# Designing a minibinder for actin-related protein 2

The target is eukaryotic actin-related protein 2.

Target sequence: MDSQGRKVVVCDNGTGFVKCGYAGSNFPEHIFPALVGRPIIRSTAKVGNIEIKDLMVGDEASELRSMLEVNYPMENGIVRNWDDMKHLWDYTFGPEKLNISSRNCKILLTEPPMNPTKNREKIIEVMFETYQFAGVYIAIQAVLTLYAQGKKKKSQKYNF

Starting binder: DDDEEIVRFLLNQVKMALKKDASVEQLYEFLKTLKFMLKITDNPDLRKEIRKVIREVKEKIKSQ

The two are predicted to dock like this:
Amino acid sequence: MDSQGRKVVVCDNGTGFVKCGYAGSNFPEHIFPALVGRPIIRSTAKVGNIEIKDLMVGDEASELRSMLEVNYPMENGIVRNWDDMKHLWDYTFGPEKLNISSRNCKILLTEPPMNPTKNREKIIEVMFETYQFAGVYIAIQAVLTLYAQGKKKKSQKYNF
Amino acid sequence: DDDEEIVRFLLNQVKMALKKDASVEQLYEFLKTLKFMLKITDNPDLRKEIRKVIREVKEKIKSQ
Repeated sequence: MDSQGRKVVVCDNGTGFVKCGYAGSNFPEHIFPALVGRPIIRSTAKVGNIEIKDLMVGDEASELRSMLEVNYPMENGIVRNWDDMKHLWDYTFGPEKLNISSRNCKILLTEPPMNPTKNREKIIEVMFETYQFAGVYIAIQAVLTLYAQGKKKKSQKYNF
Repeated sequence: DDDEEIVRFLLNQVKMALKKDASVEQLYEFLKTLKFMLKITDNPDLRKEIRKVIREVKEKIKSQ
């Protein structure tokens, strides 16, 4: 979509799950585990039909977690591991999920109350410098009430 | 435009959150969000809607 139809991405990075979609909908299109995993055993061997990669993110990592050393790059809205957070965002914006050209998008992210200024400023920097979003908005997590419920709860009254 | 889409999205989220039992701390955060929305939209009808919700939040704060 050209500049007249630029999409606004919404991304709620929770501790356990990422919930993401677009501002045109009150509900996320994608919900997936917010984790990054690496093989416990340094091997490229396959387990059944599943190829074990040096880095696994989200759904795949959760499915094979017993064979991986996993971590959650963001805890309580604070990035604990910036390299892994980048892997999680690459997955989020990439072909397995949103499949967007971030240069053609604006993004709305969530933050916790009392978010340290350093954490917020670094997130904004990454969104502009690494992903080159055309604009970055940040909202307090409490504001995104419907988004926090996920897309299974359409039209139901506020089940928080 | 893009800013109006985000403002309408946020406004819908705040309206739904207000129907919940929000804490005073959360109500002040809603005010911050609403005031930011006013700064980024020039649409007079949308600004009128935002100001109405600001009044509702302020009234809820006072009723505490």

All structures here are computed, and every statement about binding comes from a prediction of the interface rather than a measurement.

## 1. Glu5 to Ile

Glu5, in the binder's first helix, rests on the target's Ala23 and hydrogen-bonds to the backbone of Gly24. What verdict would you give Glu5 to Ile for binding the target?

Favourable; predicted binding rises sharply. Ile5 gives up the hydrogen bond but packs against the target's Val8 as well as Ala23. These nonpolar neighbours probably suit a hydrocarbon side chain better than a charged one. This variant becomes the running best.

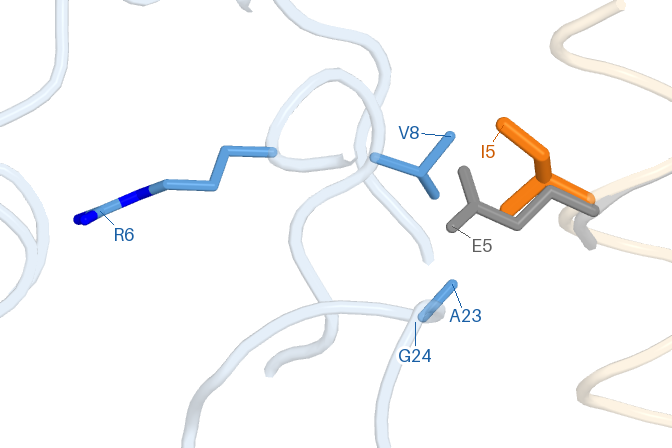
Glu5 to Ile, with the old side chain in gray, the new one in orange, and the target's Arg6, Val8, Ala23 and Gly24 in blue. The close-ups each come from a single predicted structure, whose polar contacts are dashed; the text follows the consensus of the predictions, so the two can differ.

## 2. Gln13 to Val

Further along that helix, Gln13 hydrogen-bonds to the backbone of the target's Asn26 and leans on Val143. If it became Val, would binding suffer?

Yes, predicted binding falls steeply, and the model cannot place the binder with confidence. Valine is shorter and has no amide to form that bond, which may explain the loss. The running best keeps Gln13.

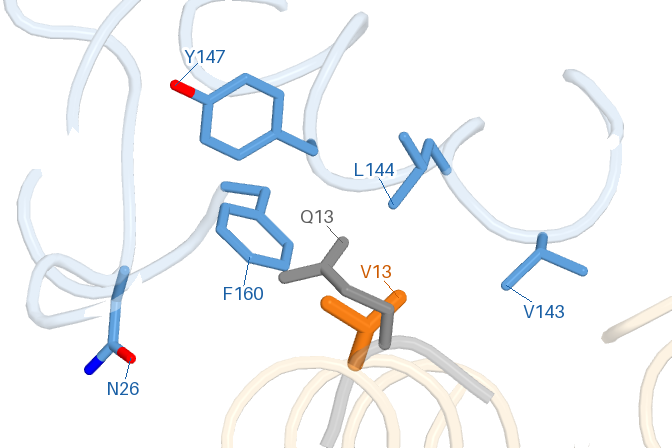
Gln13 to Val, beside the target's Asn26, Val143, Leu144 and Tyr147.

## 3. Ile6 to Leu, Phe9 to Ile, Ala17 to Ser

In the first helix, Ile6 contacts the target's Val8 and Tyr137, while Ala17 grazes Ala142 and Val143. The binder's Phe9 nestles among the target's Val10, Ala23, Ser25, Leu108, Leu144 and Tyr147. Tighter or looser binding after these three substitutions?

Much looser, by prediction, with no dependable docking arrangement. Isoleucine may underfill the space the ring occupied, though the other two changes could also contribute. None is kept.

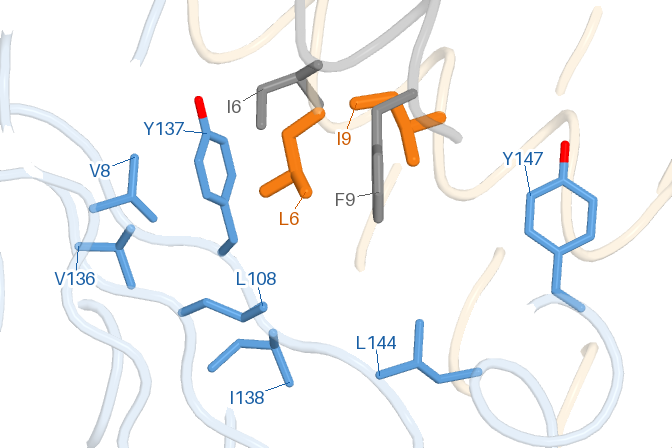
Phe9 to Ile and Ile6 to Leu, near the target's Val8, Leu108, Tyr137, Leu144 and Tyr147.

## 4. Gln13 to Arg, Val14 to Glu, Ala17 to Val

The binder's Gln13 bonds to the target's Asn26, and Val14 and Ala17 lie at the fringe of the target's Val143. How would you judge putting Arg, Glu and Val in their places?

Unfavourably; computed binding drops a long way and the binder's position becomes uncertain. Two new charges beside a nonpolar stretch of target helix could be costly, but their effects cannot be separated from that of Val17. The running best stands.

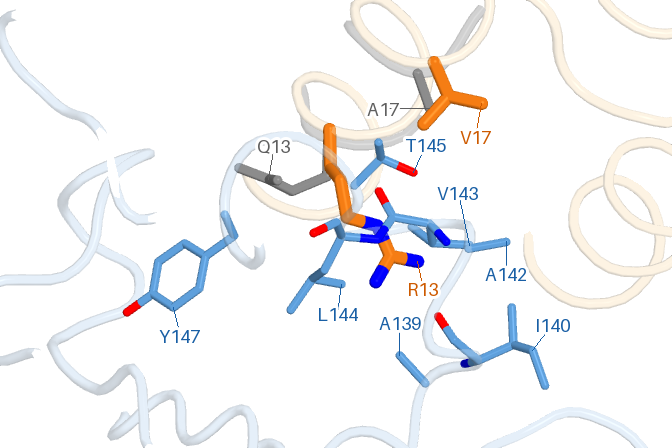
Gln13 to Arg and Ala17 to Val, overlaid on the earlier pose near the target's Ala142, Val143 and Tyr147.

## 5. Gln13 to Pro

From within the first helix, Gln13 reaches the target's Asn26 and Val143. Would proline here harm binding?

Yes, the predicted harm is large, and no convincing complex forms. Proline cannot replace the side-chain hydrogen bond, and it lacks the backbone NH that a helix relies on, so it may also distort the binder. The variant is dropped.

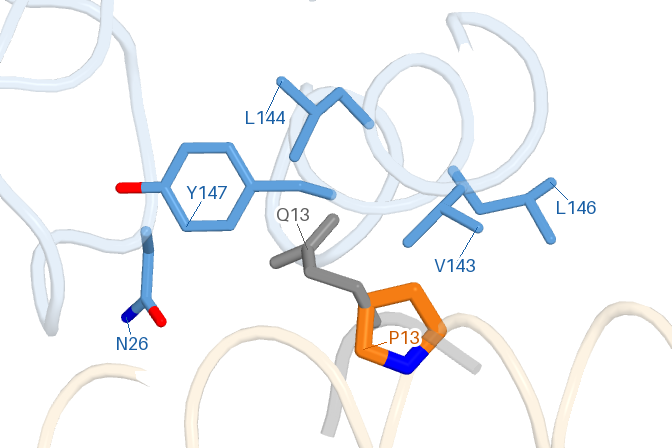
Gln13 to Pro, with the target's Asn26, Val143, Leu146 and Tyr147.

## 6. Asp3 to Asn, Met16 to Asp, Glu29 to Lys

The binder's Asp3 forms a salt bridge with the target's Lys106 and a hydrogen bond with Tyr137. Met16 lies against the target's Asn26 and Leu146, and Glu29, in the binder's second helix, against Ile140. Does the grip tighten or loosen with Asn, Asp and Lys at these positions?

It is predicted to loosen greatly, leaving no reliable placement. One charge is removed, one added and one reversed. Losing the salt bridge or putting aspartate beside a leucine might each hurt, and all three substitutions are discarded.

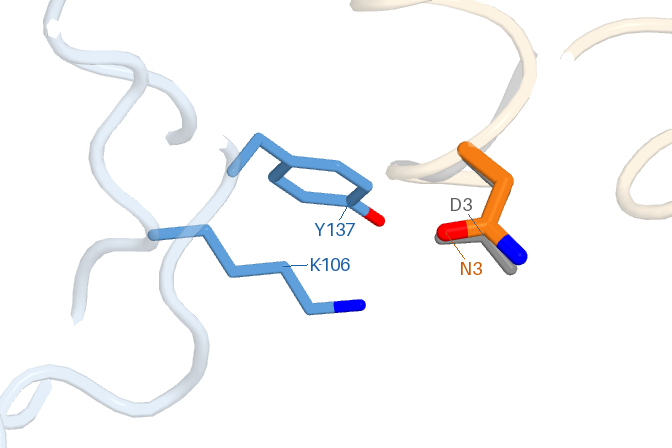
Asp3 to Asn, superimposed on the earlier pose beside the target's Lys106 and Tyr137.

## 7. Ile5 to Gly, Leu10 to Lys, Gln13 to Arg

The binder's Ile5 covers the target's Val8 and Ala23, and Gln13 bonds to Asn26. Leu10 sits just within reach of the target's Leu108, Ala139, Val143 and Leu144. What is your verdict on Gly5, Lys10 and Arg13 together?

Strongly unfavourable in the prediction, which settles on no clear binding mode. Glycine removes a packing side chain, while lysine and arginine bring charge to a greasy surface. Any of these could be responsible, and the running best is unchanged.

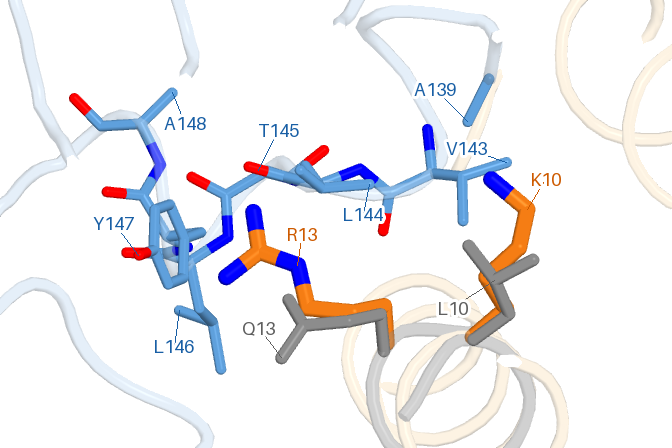
Leu10 to Lys and Gln13 to Arg, laid onto the earlier pose by the target's Ala139, Val143, Leu144 and Tyr147.

## 8. Phe30 to Val, Thr33 to Ile, Phe36 to Ile

On the binder's second helix, Phe30 meets the target's Ala142 and Val143, Thr33 meets Val143, and Phe36 meets Tyr137. Would binding suffer from this trio of substitutions?

Yes, it is expected to suffer badly, and the docking is unreliable. The replacements are all nonpolar, but two large rings disappear. All three also branch close to the backbone, which may fit this helix poorly. They are not carried forward.

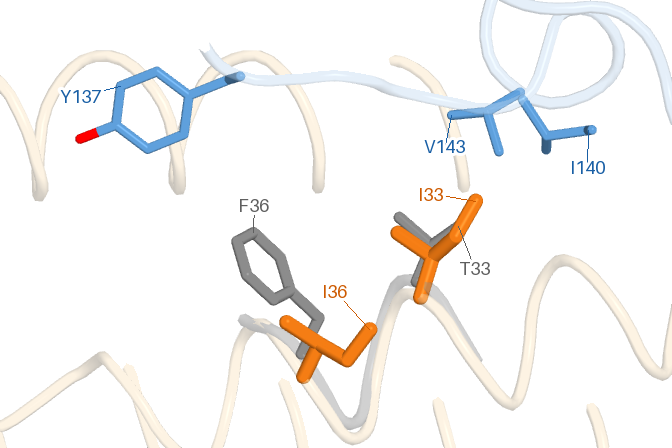
Phe36 to Ile and Thr33 to Ile, placed on the earlier pose near the target's Tyr137, Ile140 and Val143.

## 9. Leu10 to Trp

The binder's Leu10 only brushes the target's Leu108, Ala139, Val143 and Leu144. Tighter or looser with tryptophan?

Far looser, the model predicts, and it finds no trustworthy fit. Light contact need not mean spare room: the bulky double ring probably crowds the interface or the binder's own core. Leu10 stays.

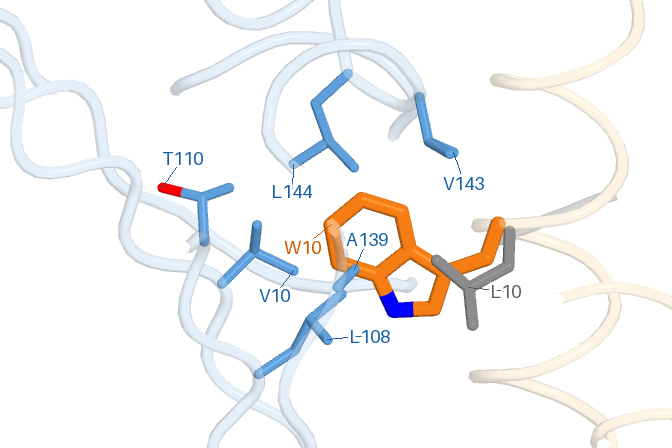
Leu10 to Trp, overlaid on the earlier pose among the target's Leu108, Ala139, Val143 and Leu144.

## 10. Gln13 to Lys

The binder's Gln13 pairs an amide bond partner for the target's Asn26 backbone with packing on Val143. How would you rate lysine in its place?

Poorly; predicted binding declines heavily and the complex is ill defined. Lysine is long and can donate hydrogen bonds, so those traits alone seem insufficient. Together with the valine and proline results, this suggests a need for glutamine's neutral amide and particular reach. Gln13 remains.

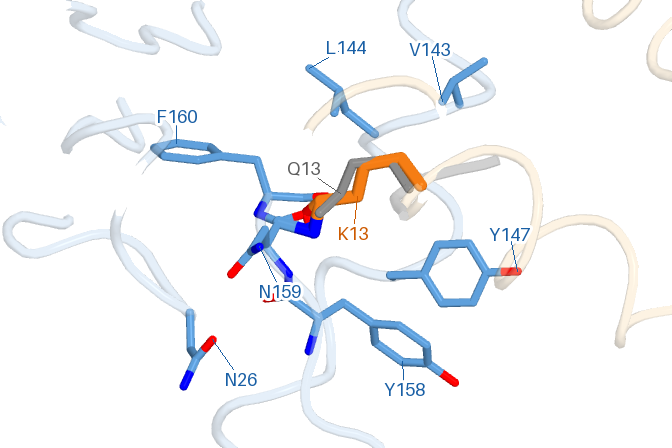
Gln13 to Lys, near the target's Asn26, Val143, Leu144 and Tyr147.

## 11. Val14 to Gln

Val14, in the first helix, makes only glancing contact with the target's Val143. Would glutamine here cost any binding?

Yes, a great deal in the prediction, with no secure placement of the binder. So faint a contact does not explain so large a loss. The position may need a nonpolar side chain to support the binder's fold. The substitution is set aside.

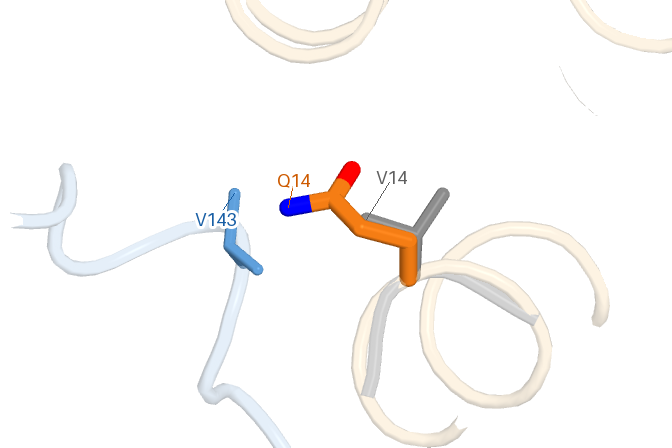
Val14 to Gln, superimposed on the earlier pose next to the target's Val143.

## 12. Ile5 to Asn

The binder's Ile5 sits on the target's Val8 and Ala23. Is binding stronger or weaker with asparagine?

Weaker, by a clear predicted margin, although the binder still docks. Asn5 loses the target's Val8 and hardly reaches Ala23; elsewhere, the binder's Ile40 picks up the target's Tyr137. As with the original glutamate, a polar side chain appears to serve this spot less well. The running best retains Ile5.

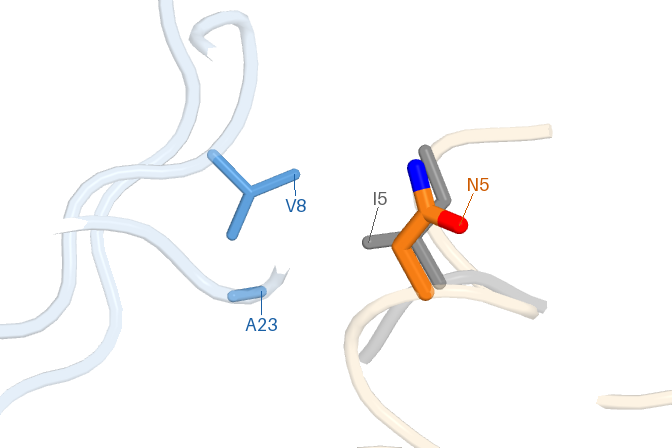
Ile5 to Asn, beside the target's Val8 and Ala23.

## 13. Ile6 to Ala, Phe9 to Tyr, Met16 to Leu

The binder's Ile6 touches the target's Val8 and Tyr137, Phe9 fills the hollow around Leu108, Leu144 and Tyr147, and Met16 touches Asn26 and Leu146. What verdict do these three substitutions earn?

A very unfavourable one; modelled binding plunges and the binder has no well-supported position. Alanine may leave a gap, and tyrosine's hydroxyl may be unwelcome in a mostly nonpolar pocket, but no change is tested alone. The variant is not kept.

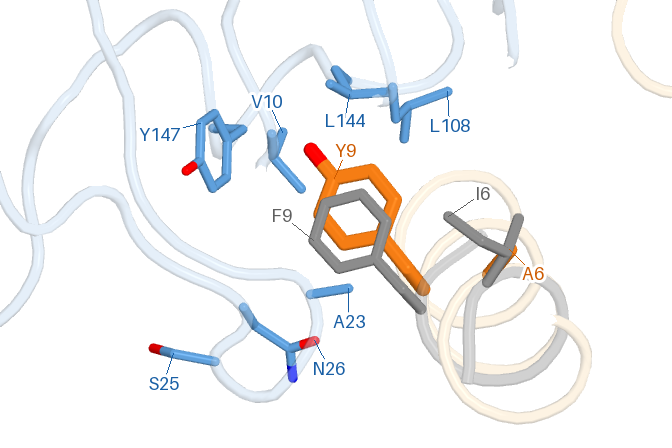
Phe9 to Tyr and Ile6 to Ala, laid onto the earlier pose near the target's Val10, Ala23, Leu108 and Tyr147.

## 14. Ile6 to Val, Val14 to Ile, Thr33 to Gln

The binder's Ile6 rests on the target's Val8 and Tyr137, Val14 skims Val143, and Thr33 presses on Val143 from the second helix. If all three were changed, would binding suffer?

No, predicted binding clearly improves. Val6 keeps both partners and adds the target's Leu108, and Ile14 now packs properly on Val143. Gln33 spreads across the target's Ala139, Ile140 and Val143 and hydrogen-bonds to the Ile140 backbone.

Elsewhere, the binder's Asp3 trades its salt bridge for closer contact with the target's Tyr137, Leu10 gains Ala139, and Phe30 loses Ala142. Snugger packing and the new bond plausibly help, though no single substitution can take the credit. All three enter the running best.

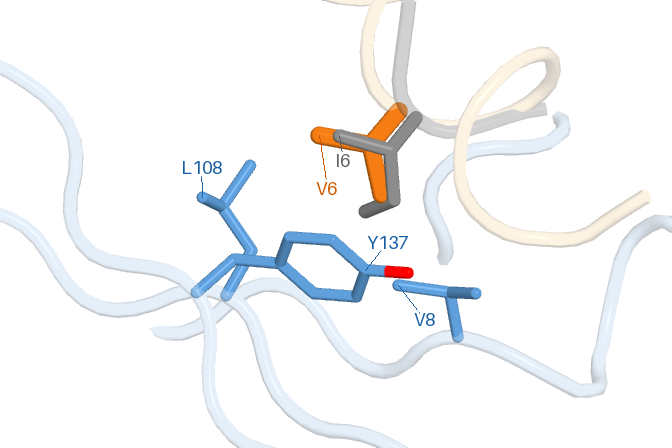
Ile6 to Val, with the target's Val8, Leu108 and Tyr137.

## 15. Gln13 to Val, Gln26 to Tyr, Phe30 to Trp

The binder's Gln13 now contacts the target's Tyr147 as well as Asn26 and Val143. In the second helix, Gln26 grazes the target's Thr145 and Phe30 rests on Val143. Tighter or looser after these substitutions?

Much looser, as computed, with no credible docked structure. Val13 was already damaging alone and may suffice to explain this, so little can be concluded about the two new rings. The running best holds.

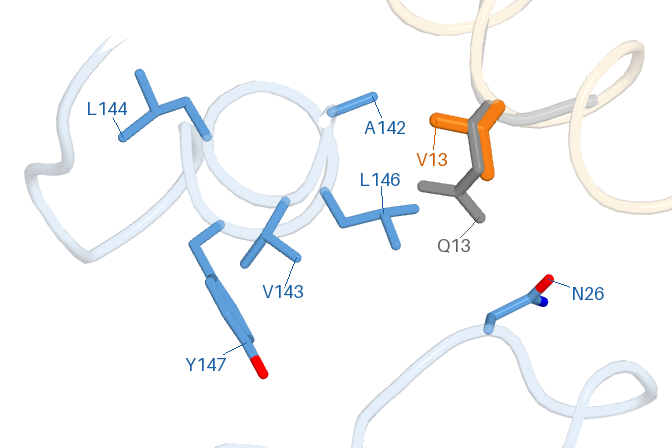
Gln13 to Val, near the target's Asn26, Val143, Leu146 and Tyr147.

## 16. Val6 to Ile, Lys20 to Phe, Lys32 to Tyr

The binder's Val6 contacts the target's Val8, Leu108 and Tyr137. Lys20, in a binder loop, lies on the target's Leu146, near the like charge of Lys151, and Lys32, in the second helix, lies on Ile140. What verdict would you give this set?

Unfavourable; predicted binding is plainly lower. Ile6 and Tyr32 keep their predecessors' partners, but Phe20 makes no lasting contact. Losing the packing on the target's Leu146 may outweigh any relief from repulsion.

Other contacts shift too: the binder's Gln13 gains a bond to the target's Tyr147 backbone, while Asp3 loses its backbone bond to Tyr137 and Leu10 loses Ala139. The cause stays unresolved, and the substitutions are not adopted.

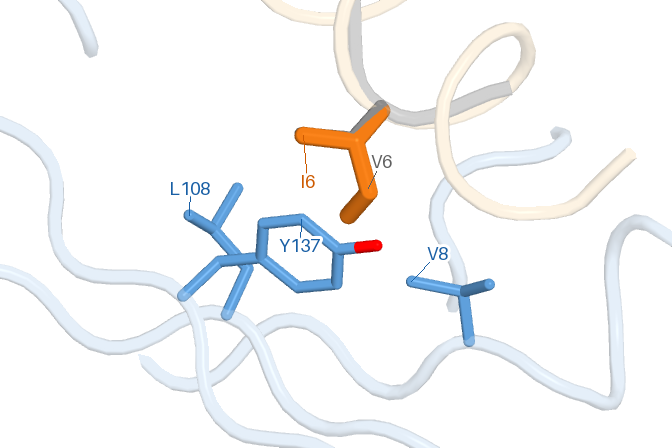
Val6 to Ile, against the target's Val8, Leu108 and Tyr137.

## What the target wants from a binder

The overall best is variant 14, which carries Glu5 to Ile, Ile6 to Val, Val14 to Ile and Thr33 to Gln. It has a confidently modelled interface and is predicted to bind far better than the starting design.

Final binder: DDDEIVVRFLLNQIKMALKKDASVEQLYEFLKQLKFMLKITDNPDLRKEIRKVIREVKEKIKSQ

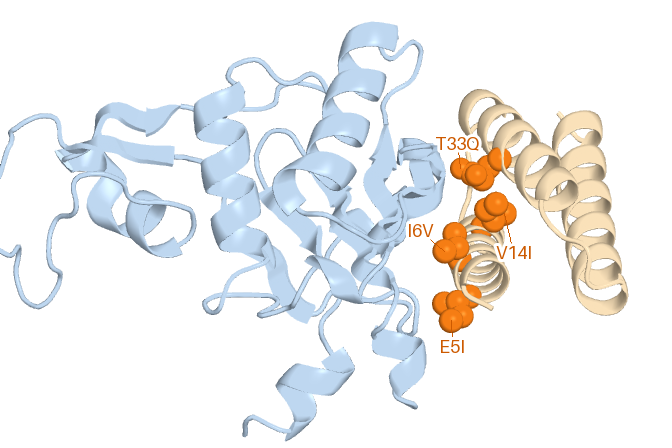
The final complex, with the target pale blue, the binder pale orange, and side chains that differ from the start as orange spheres.

The predictions favour a closely fitted nonpolar face on the binder's first helix. Ile5 suits the area by the target's Ala23, Val6 lies against its strands, and Phe9 fills the pocket bordered by Leu108, Leu144 and Tyr147. The binder's Leu10 and Ile14 extend that face over the target's Ala139 and Val143. On the second helix, Phe30 also meets the target's Val143. Support for Val6, Phe9, Ile14, Phe30 and Gln33 rests on contacts and combined substitutions, so it is less certain.

Polar groups are favoured where they have a partner. The binder's Gln13 and Gln33 bond to the target's backbone at Asn26 and Ile140. At the edge, the binder's Asp2 pairs with the target's Lys7 and Lys106, and Asp3 bonds to Tyr137.

The predictions argue most consistently against replacing the binder's Gln13. They also discourage glutamate or asparagine at position 5, tryptophan's bulk at position 10, and glutamine at position 14, even where the original contact looks slight.